Designing a minibinder against a bacterial four helix bundle protein

The site on this bacterial four helix bundle protein poses a problem of mixed chemistry. Aromatic and aliphatic side chains lie among charged ones, and the helices give way to loops with exposed backbone groups. A binder has to cover the nonpolar surface while compensating the polar groups it takes out of water.

Target sequence: MTENKKTKQYDLEDRTLEFAKRVRRFVRELPKTKSNYEDISQLVRSSGSVGANYIEANESFSKKDFVMRVKISRKEAKESRYWLILVETNNLYSLEIERKDLIQEATELMNIFGSIIRKSE

Starting minibinder, 68 residues: MTEEERERRFFRRLTPAEKLALVAIDRGVTAEEFAEIAREFWPEGQAEQLAQRFRRAFRRVRELAAAR

Folding the sequences together gives this model.
Amino acid sequence: MTENKKTKQYDLEDRTLEFAKRVRRFVRELPKTKSNYEDISQLVRSSGSVGANYIEANESFSKKDFVMRVKISRKEAKESRYWLILVETNNLYSLEIERKDLIQEATELMNIFGSIIRKSE
Amino acid sequence: MTEEERERRFFRRLTPAEKLALVAIDRGVTAEEFAEIAREFWPEGQAEQLAQRFRRAFRRVRELAAAR
């Protein structure tokens, strides 16, 4: 498989949806430890919230509401990285590769949203 | 109608790309700066299509704002 750039969705709503779907596939393969049960729940929520808040931004009625929703999307992408770092993979090679790739995608989403809402500097 | 109500009515009718463009213009970001973002985070072919969408949205928003 070539790098993920070839398969990335250019519609940001679709791209955030695919991120959430990838997380859901990833967590099905994780070891069923007590800490993973807790951390998976948080990861599934935060990863879904990235796109859900972006959809709400696109339906907003004001610039202020748009920016607020995009800030939440960025925060949720940042939180998803935290949970991705925290879940246990038992050092399984394929899971480690997908974890790193998901962390990279969450980081890219953070940076995309940050660029949308940054102050003029 | 208040200025705030007028502004919300205007914003509500914009497409997602136009909402993004209006926010970007308000924050001093140019269409070319957004095109650079697209090139950084999307593959070349997709990035160019996204950049063209942003340029059209920027132009559209400026036209709509000038007509108010």
């Amino acid at each position: 498989m070539t790098e993920n750039k070839k398969t990335k969705q250019y519609d940001l709503e679709d791209r955030t949806l695919e991120f959430a779907k990838r997380v859901r596939r990833f967590v099905r393969e994780l070891p069923k430890t007590k800490s993973n049960y807790e951390d998976i729940s948080q990861l599934v929520r935060s990863s879904g919230s990235v796109g859900a808040n972006y959809i709400e931004a696109n339906e907003s009625f004001s610039k202020k509401d748009f920016v607020m929703r995009v800030k939440i999307s960025r925060k949720e992408a940042k939180e998803s990285r935290y949970w991705l770092i925290l879940v246990e993979t038992n050092n399984l090679y394929s899971l480690e590769i997908e974890r790193k790739d998901l962390i990279q995608e969450a980081t890219e989403l953070m940076n995309i949203f940050g660029s949308i809402i940054r102050k003029s500097e | 109608m208040t200025e705030e109500e007028r502004e919300r009515r205007f914003f509500r009718r914009l497409t997602p790309a136009e909402k993004l463009a209006l926010v970007a213009i308000d924050r001093g970001v140019t269409a070319e700066e957004f095109a650079e973002i697209a090139r950084e985070f999307w593959p070349e072919g997709q990035a160019e299509q996204l950049a063209q969408r942003f340029r059209r949205a920027f132009r559209r928003v400026r036209e709509l704002a000038a007509a108010r």

Every structure and outcome here is a computational prediction, with nothing measured at the bench. Each step mutates the template, meaning the best design so far, and is judged against it. Mutations are always in the binder.

1. P43->G + R53->K probably impairs binding severely, and the prediction no longer settles on a complex. In the template, loop residue P43 only grazes target K8, while R53 on helix 4 lies against target Y10 and hydrogen bonds to it. A looser loop or the missing guanidinium could be responsible.

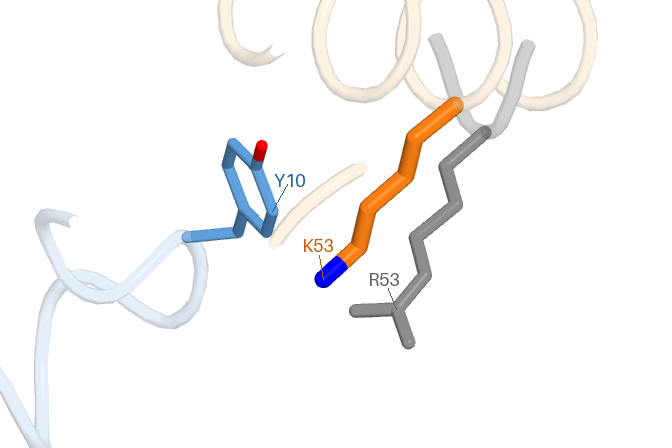
R53->K beside target Y10, with the old side chain gray, the new one orange and target residues blue. These views use one predicted model apiece and draw its polar contacts as dashes; the discussion ignores those that don't recur across predictions.

2. The binder bearing V23->M + R27->I is predicted to engage the target far less tightly than the template does. On helix 2, V23 ordinarily rests against target K63 and F66, and R27 hydrogen bonds to the backbone of target I117. Methionine needs more room and an isoleucine side chain cannot donate that bond, but there is no reliable pose to tell us which matters.

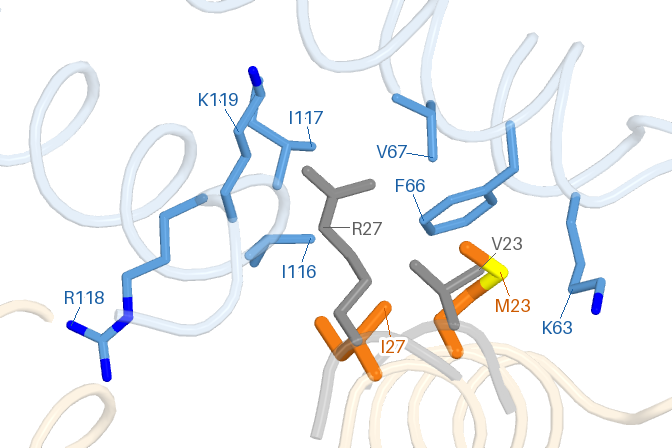
V23->M + R27->I, superimposed on the template's pose, with target K63, F66, V67 and I116 through K119.

3. F11->T appears to impair binding greatly, leaving the modelled binder without a convincing placement. F11 projects from helix 1 onto target S60 through K63 and F66. A small, polar threonine presumably cannot cover the surface that the ring spans.

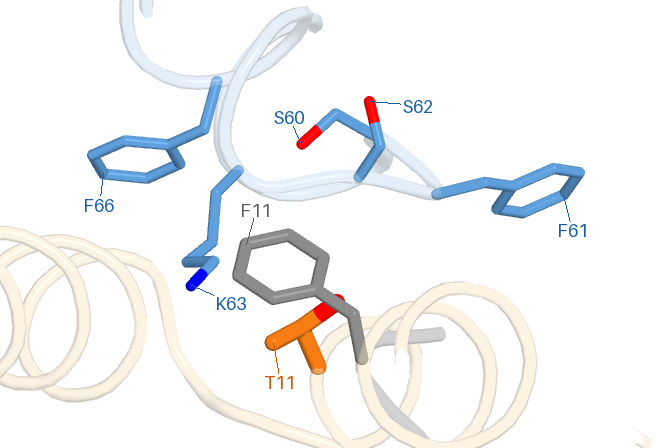
F11->T, superimposed on the template's pose, with target S60 through K63 and F66.

4. Against the target, the K19->R + R27->L variant is predicted to perform far worse than the template. K19 on helix 2 normally lies along target N58 and F66. Arginine keeps the charge but broadens the tip, while leucine removes the side-chain donors of R27. The docking becomes too uncertain to separate these effects.

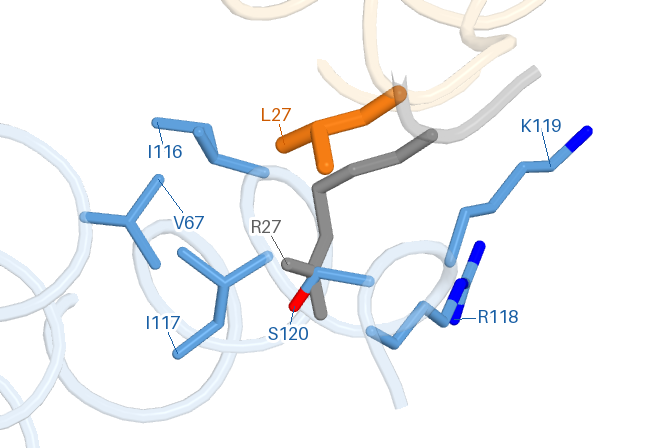
R27->L with target V67 and I116 through S120.

5. The W42->L + R53->Y double mutation badly compromises predicted affinity. From its loop, the template's W42 touches target Y10, L12, R15 and I112 and hydrogen bonds to the backbone of target Q9. Leucine lacks the indole's breadth and its NH, and tyrosine may not reproduce the hold of R53 on target Y10. No dependable complex emerges.

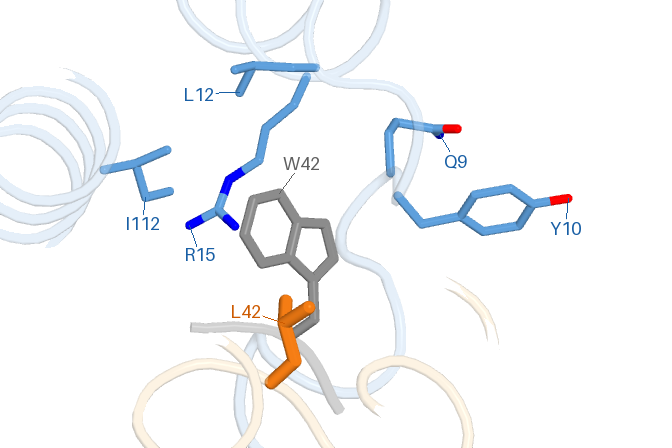
W42->L, superimposed on the template's pose, with target Q9, Y10, L12, R15 and I112.

6. F41->Y is favorable for predicted binding and enters the template. Like phenylalanine, this helix 3 tyrosine sits against target E108, N111 and I112 and bonds through its backbone to target R15. Elsewhere, binder W42 and R53 stop packing against target Y10, so the contacts do not explain the gain. A hydroxyl may simply suit these partly polar surroundings.

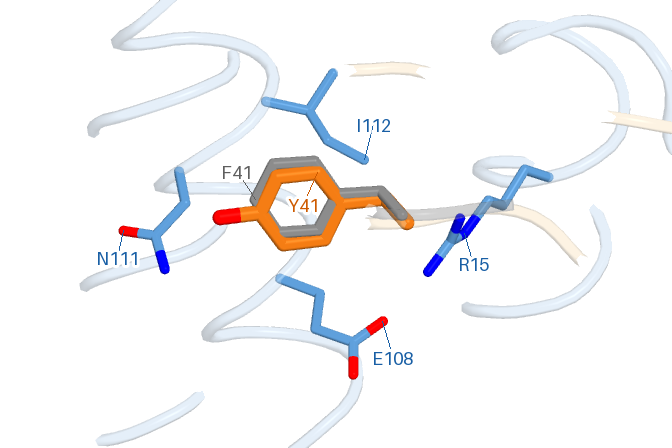
F41->Y with target R15, E108, N111 and I112.

7. D26->Q probably weakens binding sharply, with no clear bound arrangement in the prediction. D26 on helix 2 makes a salt bridge with target K63, and glutamine is both neutral and longer. In this template, either the lost charge or a poorly fitting amide could account for the drop.

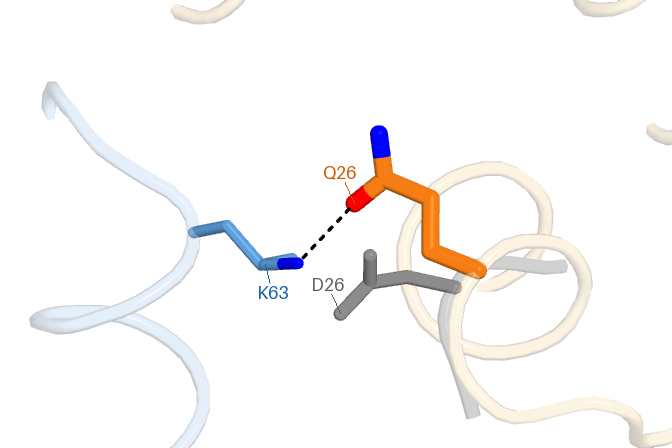
D26->Q with target K63.

8. The binder bearing R8->D + A24->L is expected to engage the target more tightly, and both mutations are kept. On helix 1, D8 settles against target S62, which arginine only brushed. On helix 2, L24 just reaches target S115 and I116, where alanine made no consistent contact. Binder K19 gains a hydrogen bond to the backbone of target S60, binder Q49 gains one to target Y10, and binder R27 takes over from F34 against target I116. Either mutation could drive this adjustment.

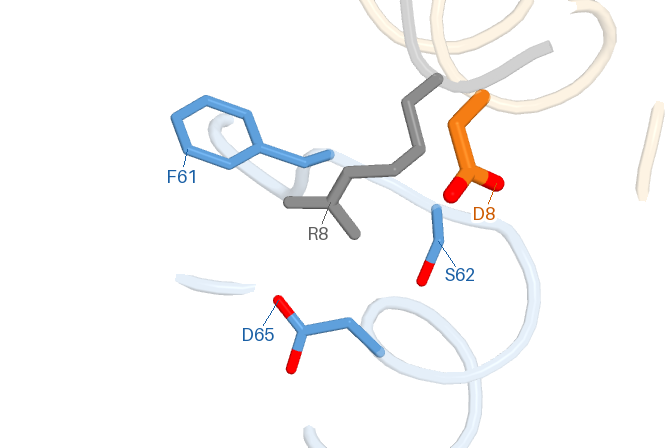
R8->D with target F61, S62 and D65.

9. K19->T + D26->N appears to damage modelled binding heavily, and the pose becomes unreliable. Threonine is probably too short to follow K19 past target N58 and F66 to the S60 backbone. Asparagine keeps the shape of D26 but cannot form its salt bridge with target K63. Either loss might suffice.

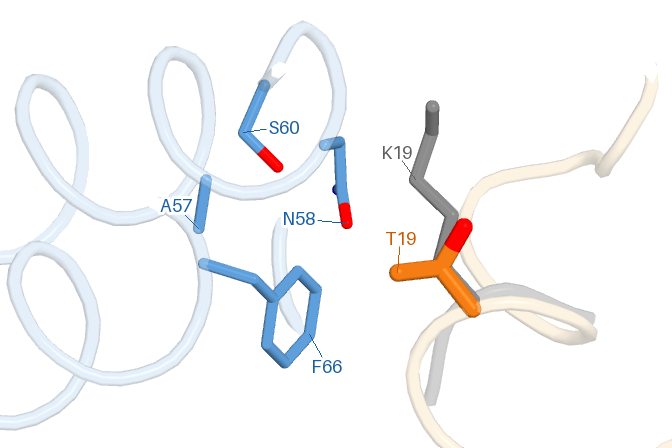
K19->T, superimposed on the template's pose, with target A57, N58, S60 and F66.

10. The R27->A + W42->F variant is computed to perform far worse than the template. R27 hydrogen bonds to the backbone of target I116, I117 and R118, whereas alanine merely touches target K119. F42 still meets target R15 and I112 but gives up Y10 and L12, and binder Q49 loses its bond to target Y10. Contact thus thins at both ends of the target chain.

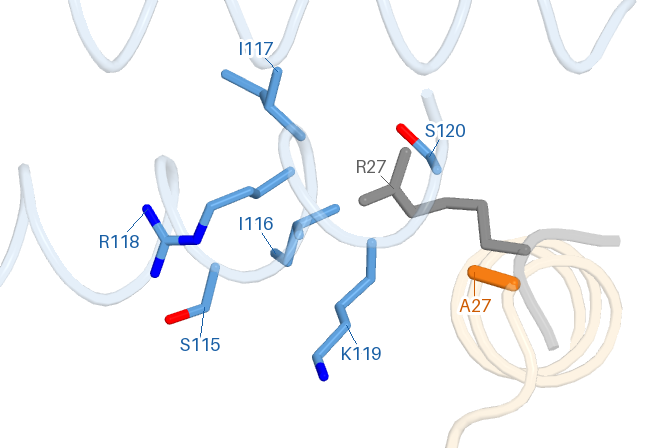
R27->A with target S115 through S120.

11. The D26->K + Q46->K mutations severely compromise predicted affinity and leave no trustworthy pose. The first puts a positive charge where target K63 had an acidic partner, so repulsion is plausible. The second alters a helix 4 residue that leans on target Y10, and may also contribute.

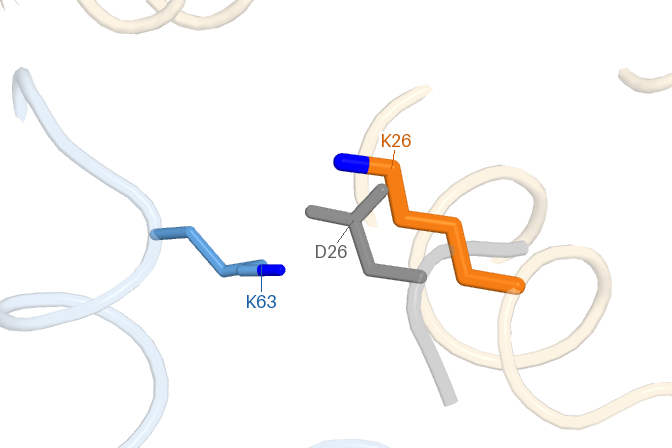
D26->K with target K63.

12. R27->G + W42->F is strongly unfavorable for predicted binding. Glycine forfeits the arginine's bonds to the target backbone, scarcely reaches target K119 and may loosen helix 2. F42 again lets go of target Y10 and L12, and binder K19 slips off target N58. As in step 10, the two mutations cannot be disentangled.

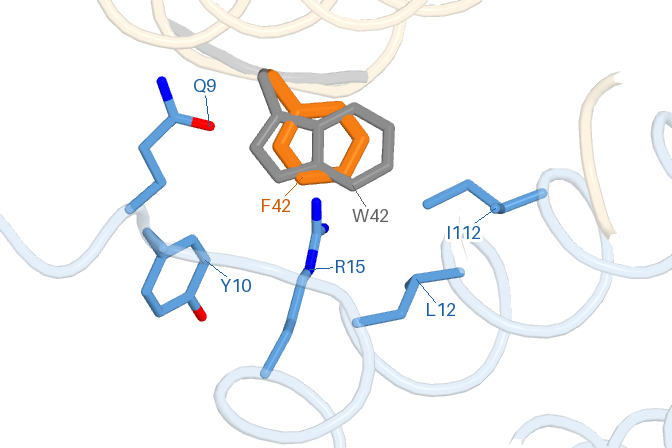
W42->F with target Q9, Y10, L12, R15 and I112.

13. W42->F + E63->R probably impairs binding by a wide margin, according to the prediction. F42 retains only target I112, while binder Y41 leaves target E108 and binder Q49 loses its bond to target Y10. Binder position 63, on helix 4, makes no lasting contact as either residue. That points to the smaller ring as the likelier cause, although the charge reversal could act indirectly.

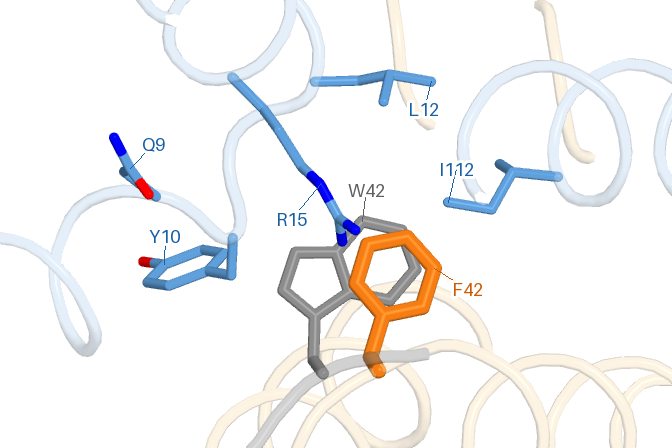
W42->F among target Q9, Y10, L12, R15 and I112.

14. The binder bearing L22->Y + A38->I is predicted to engage the target more tightly and becomes the template. Y22 on helix 2 lies against target K63, which leucine was not steadily reaching, and an aromatic face suits the methylenes of a lysine. I38 on helix 3 stays off the target, so any contribution is presumably internal. Binder E4 and E7 gain salt bridges to target K64 and K63 respectively, and binder L50 meets target D11, while binder R27 leaves target I116 and binder Q49 loses its bond to target Y10. The credit belongs to the pair.

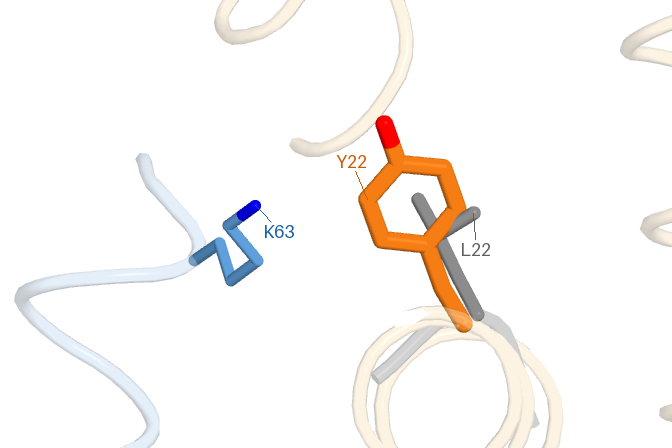
L22->Y with target K63.

15. L20->Y appears to impair modelled binding. L20 on helix 2 sits against target F66 and I116. Tyrosine keeps both, reaches target Y54 and hydrogen bonds to the backbone of target I112. However, binder F11 comes off target F61, and binder E4 loses its salt bridge to target K64. The larger side chain may be winning local contacts at the expense of the overall fit.

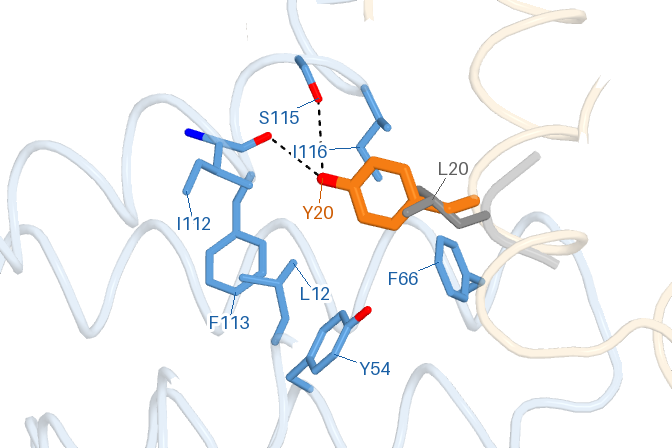
L20->Y with target L12, Y54, F66, I112, F113, S115 and I116.

16. Against the target, the F11->I variant is expected to perform far worse than the template. Isoleucine holds target S62 and K63 but loses S60, F61 and F66, and binder K19 no longer bonds to the target S60 backbone. Together with step 3, this suggests that hydrophobicity alone is insufficient and that the ring's reach and flat shape matter.

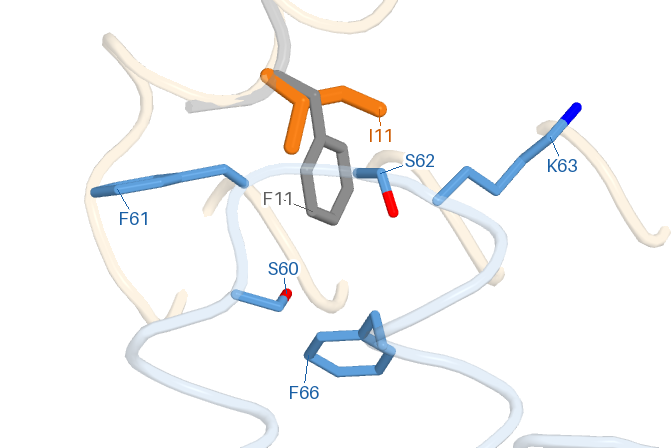
F11->I with target S60 through K63 and F66.

17. The R27->T + Y41->L mutations compromise predicted affinity. T27 touches target K119 and S120, abandoning the arginine's packing against target V67 and I117 and its bond to the I117 backbone. L41 preserves the main-chain bond to target R15 and contact with E108 and I112, but loses target N111, to which Y41 hydrogen bonds in this template. Both losses could contribute.

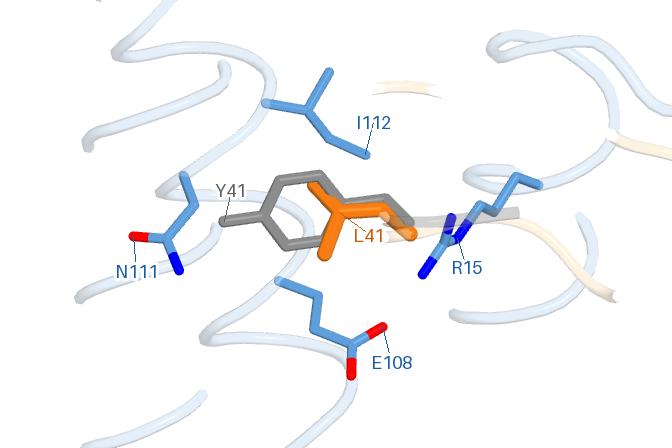
Y41->L with target R15, E108, N111 and I112.

18. R27->K + A65->L is about neutral for predicted binding, so the template stands. Lysine gives up target V67 and I117 but hydrogen bonds to the backbone of target S115, I116 and R118. Binder position 65, on helix 4, remains out of contact. This stretch of backbone seems to accept either long, positively charged donor.

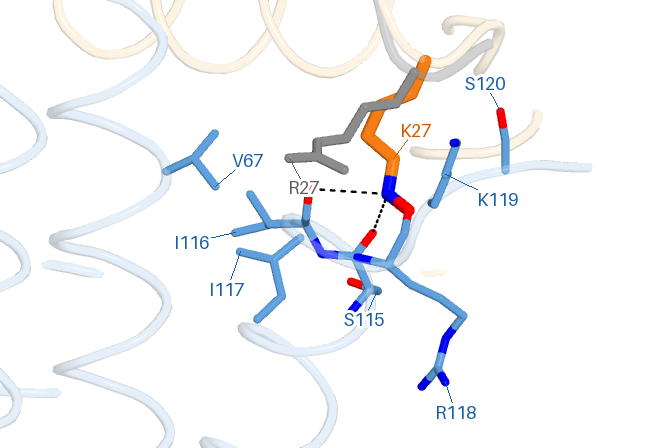
R27->K with target V67 and S115 through S120.

19. E7->D + D26->L probably makes little difference to computed binding, and is not carried forward. L26 still lies against target K63 without the salt bridge, while D7 on helix 1 maintains its own bridge to that lysine. Binder E4 loses target K64. The contrast with step 7 may arise because target K63 now has binder Y22 and another acid as partners, or because leucine packs better there than glutamine.

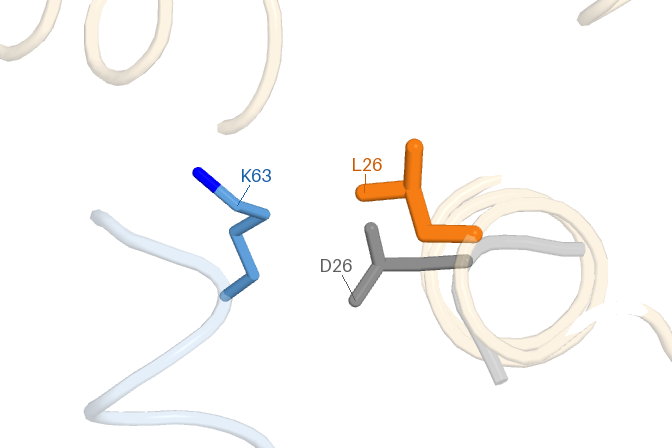
D26->L with target K63.

The best design is the template from step 14. It carries R8->D + L22->Y + A24->L + A38->I + F41->Y, has a confidently modelled interface and is predicted to bind far better than the start.

Final sequence: MTEEEREDRFFRRLTPAEKLAYVLIDRGVTAEEFAEIIREYWPEGQAEQLAQRFRRAFRRVRELAAAR

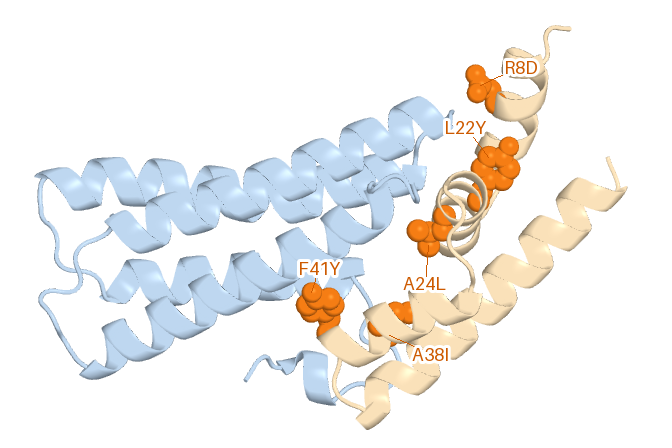
The whole final complex, with the target pale blue, the binder pale orange and side chains that differ from the start as orange spheres.

The predictions favor a binder built around aromatic contacts. Phenylalanine at binder position 11 covers target F61, F66 and the adjoining loop, tryptophan at 42 spans target L12, R15 and I112, and tyrosine at 41 suits the polar edge at target E108 and N111. Every variant with a smaller side chain at one of these positions fares worse, although only 11 and 41 are ever changed alone. Extra bulk is not always welcome, since position 20 prefers leucine to tyrosine against target F66 and I116.

Around these contacts, the models favor arginine or lysine at binder position 27, to bond with the target's C-terminal backbone, and retaining lysine at 19, though both inferences rest on paired mutations. Target K63 seems best served by nonpolar packing and a nearby acid, supplied here by binder Y22, E7 and D26. Leucine is tolerated at 26 with Y22 and an acid at 7 in place, whereas an amide or a positive charge there is best avoided. Binder D8 with L24, and Y22 with I38, are worth keeping as pairs, because their individual contributions are unknown.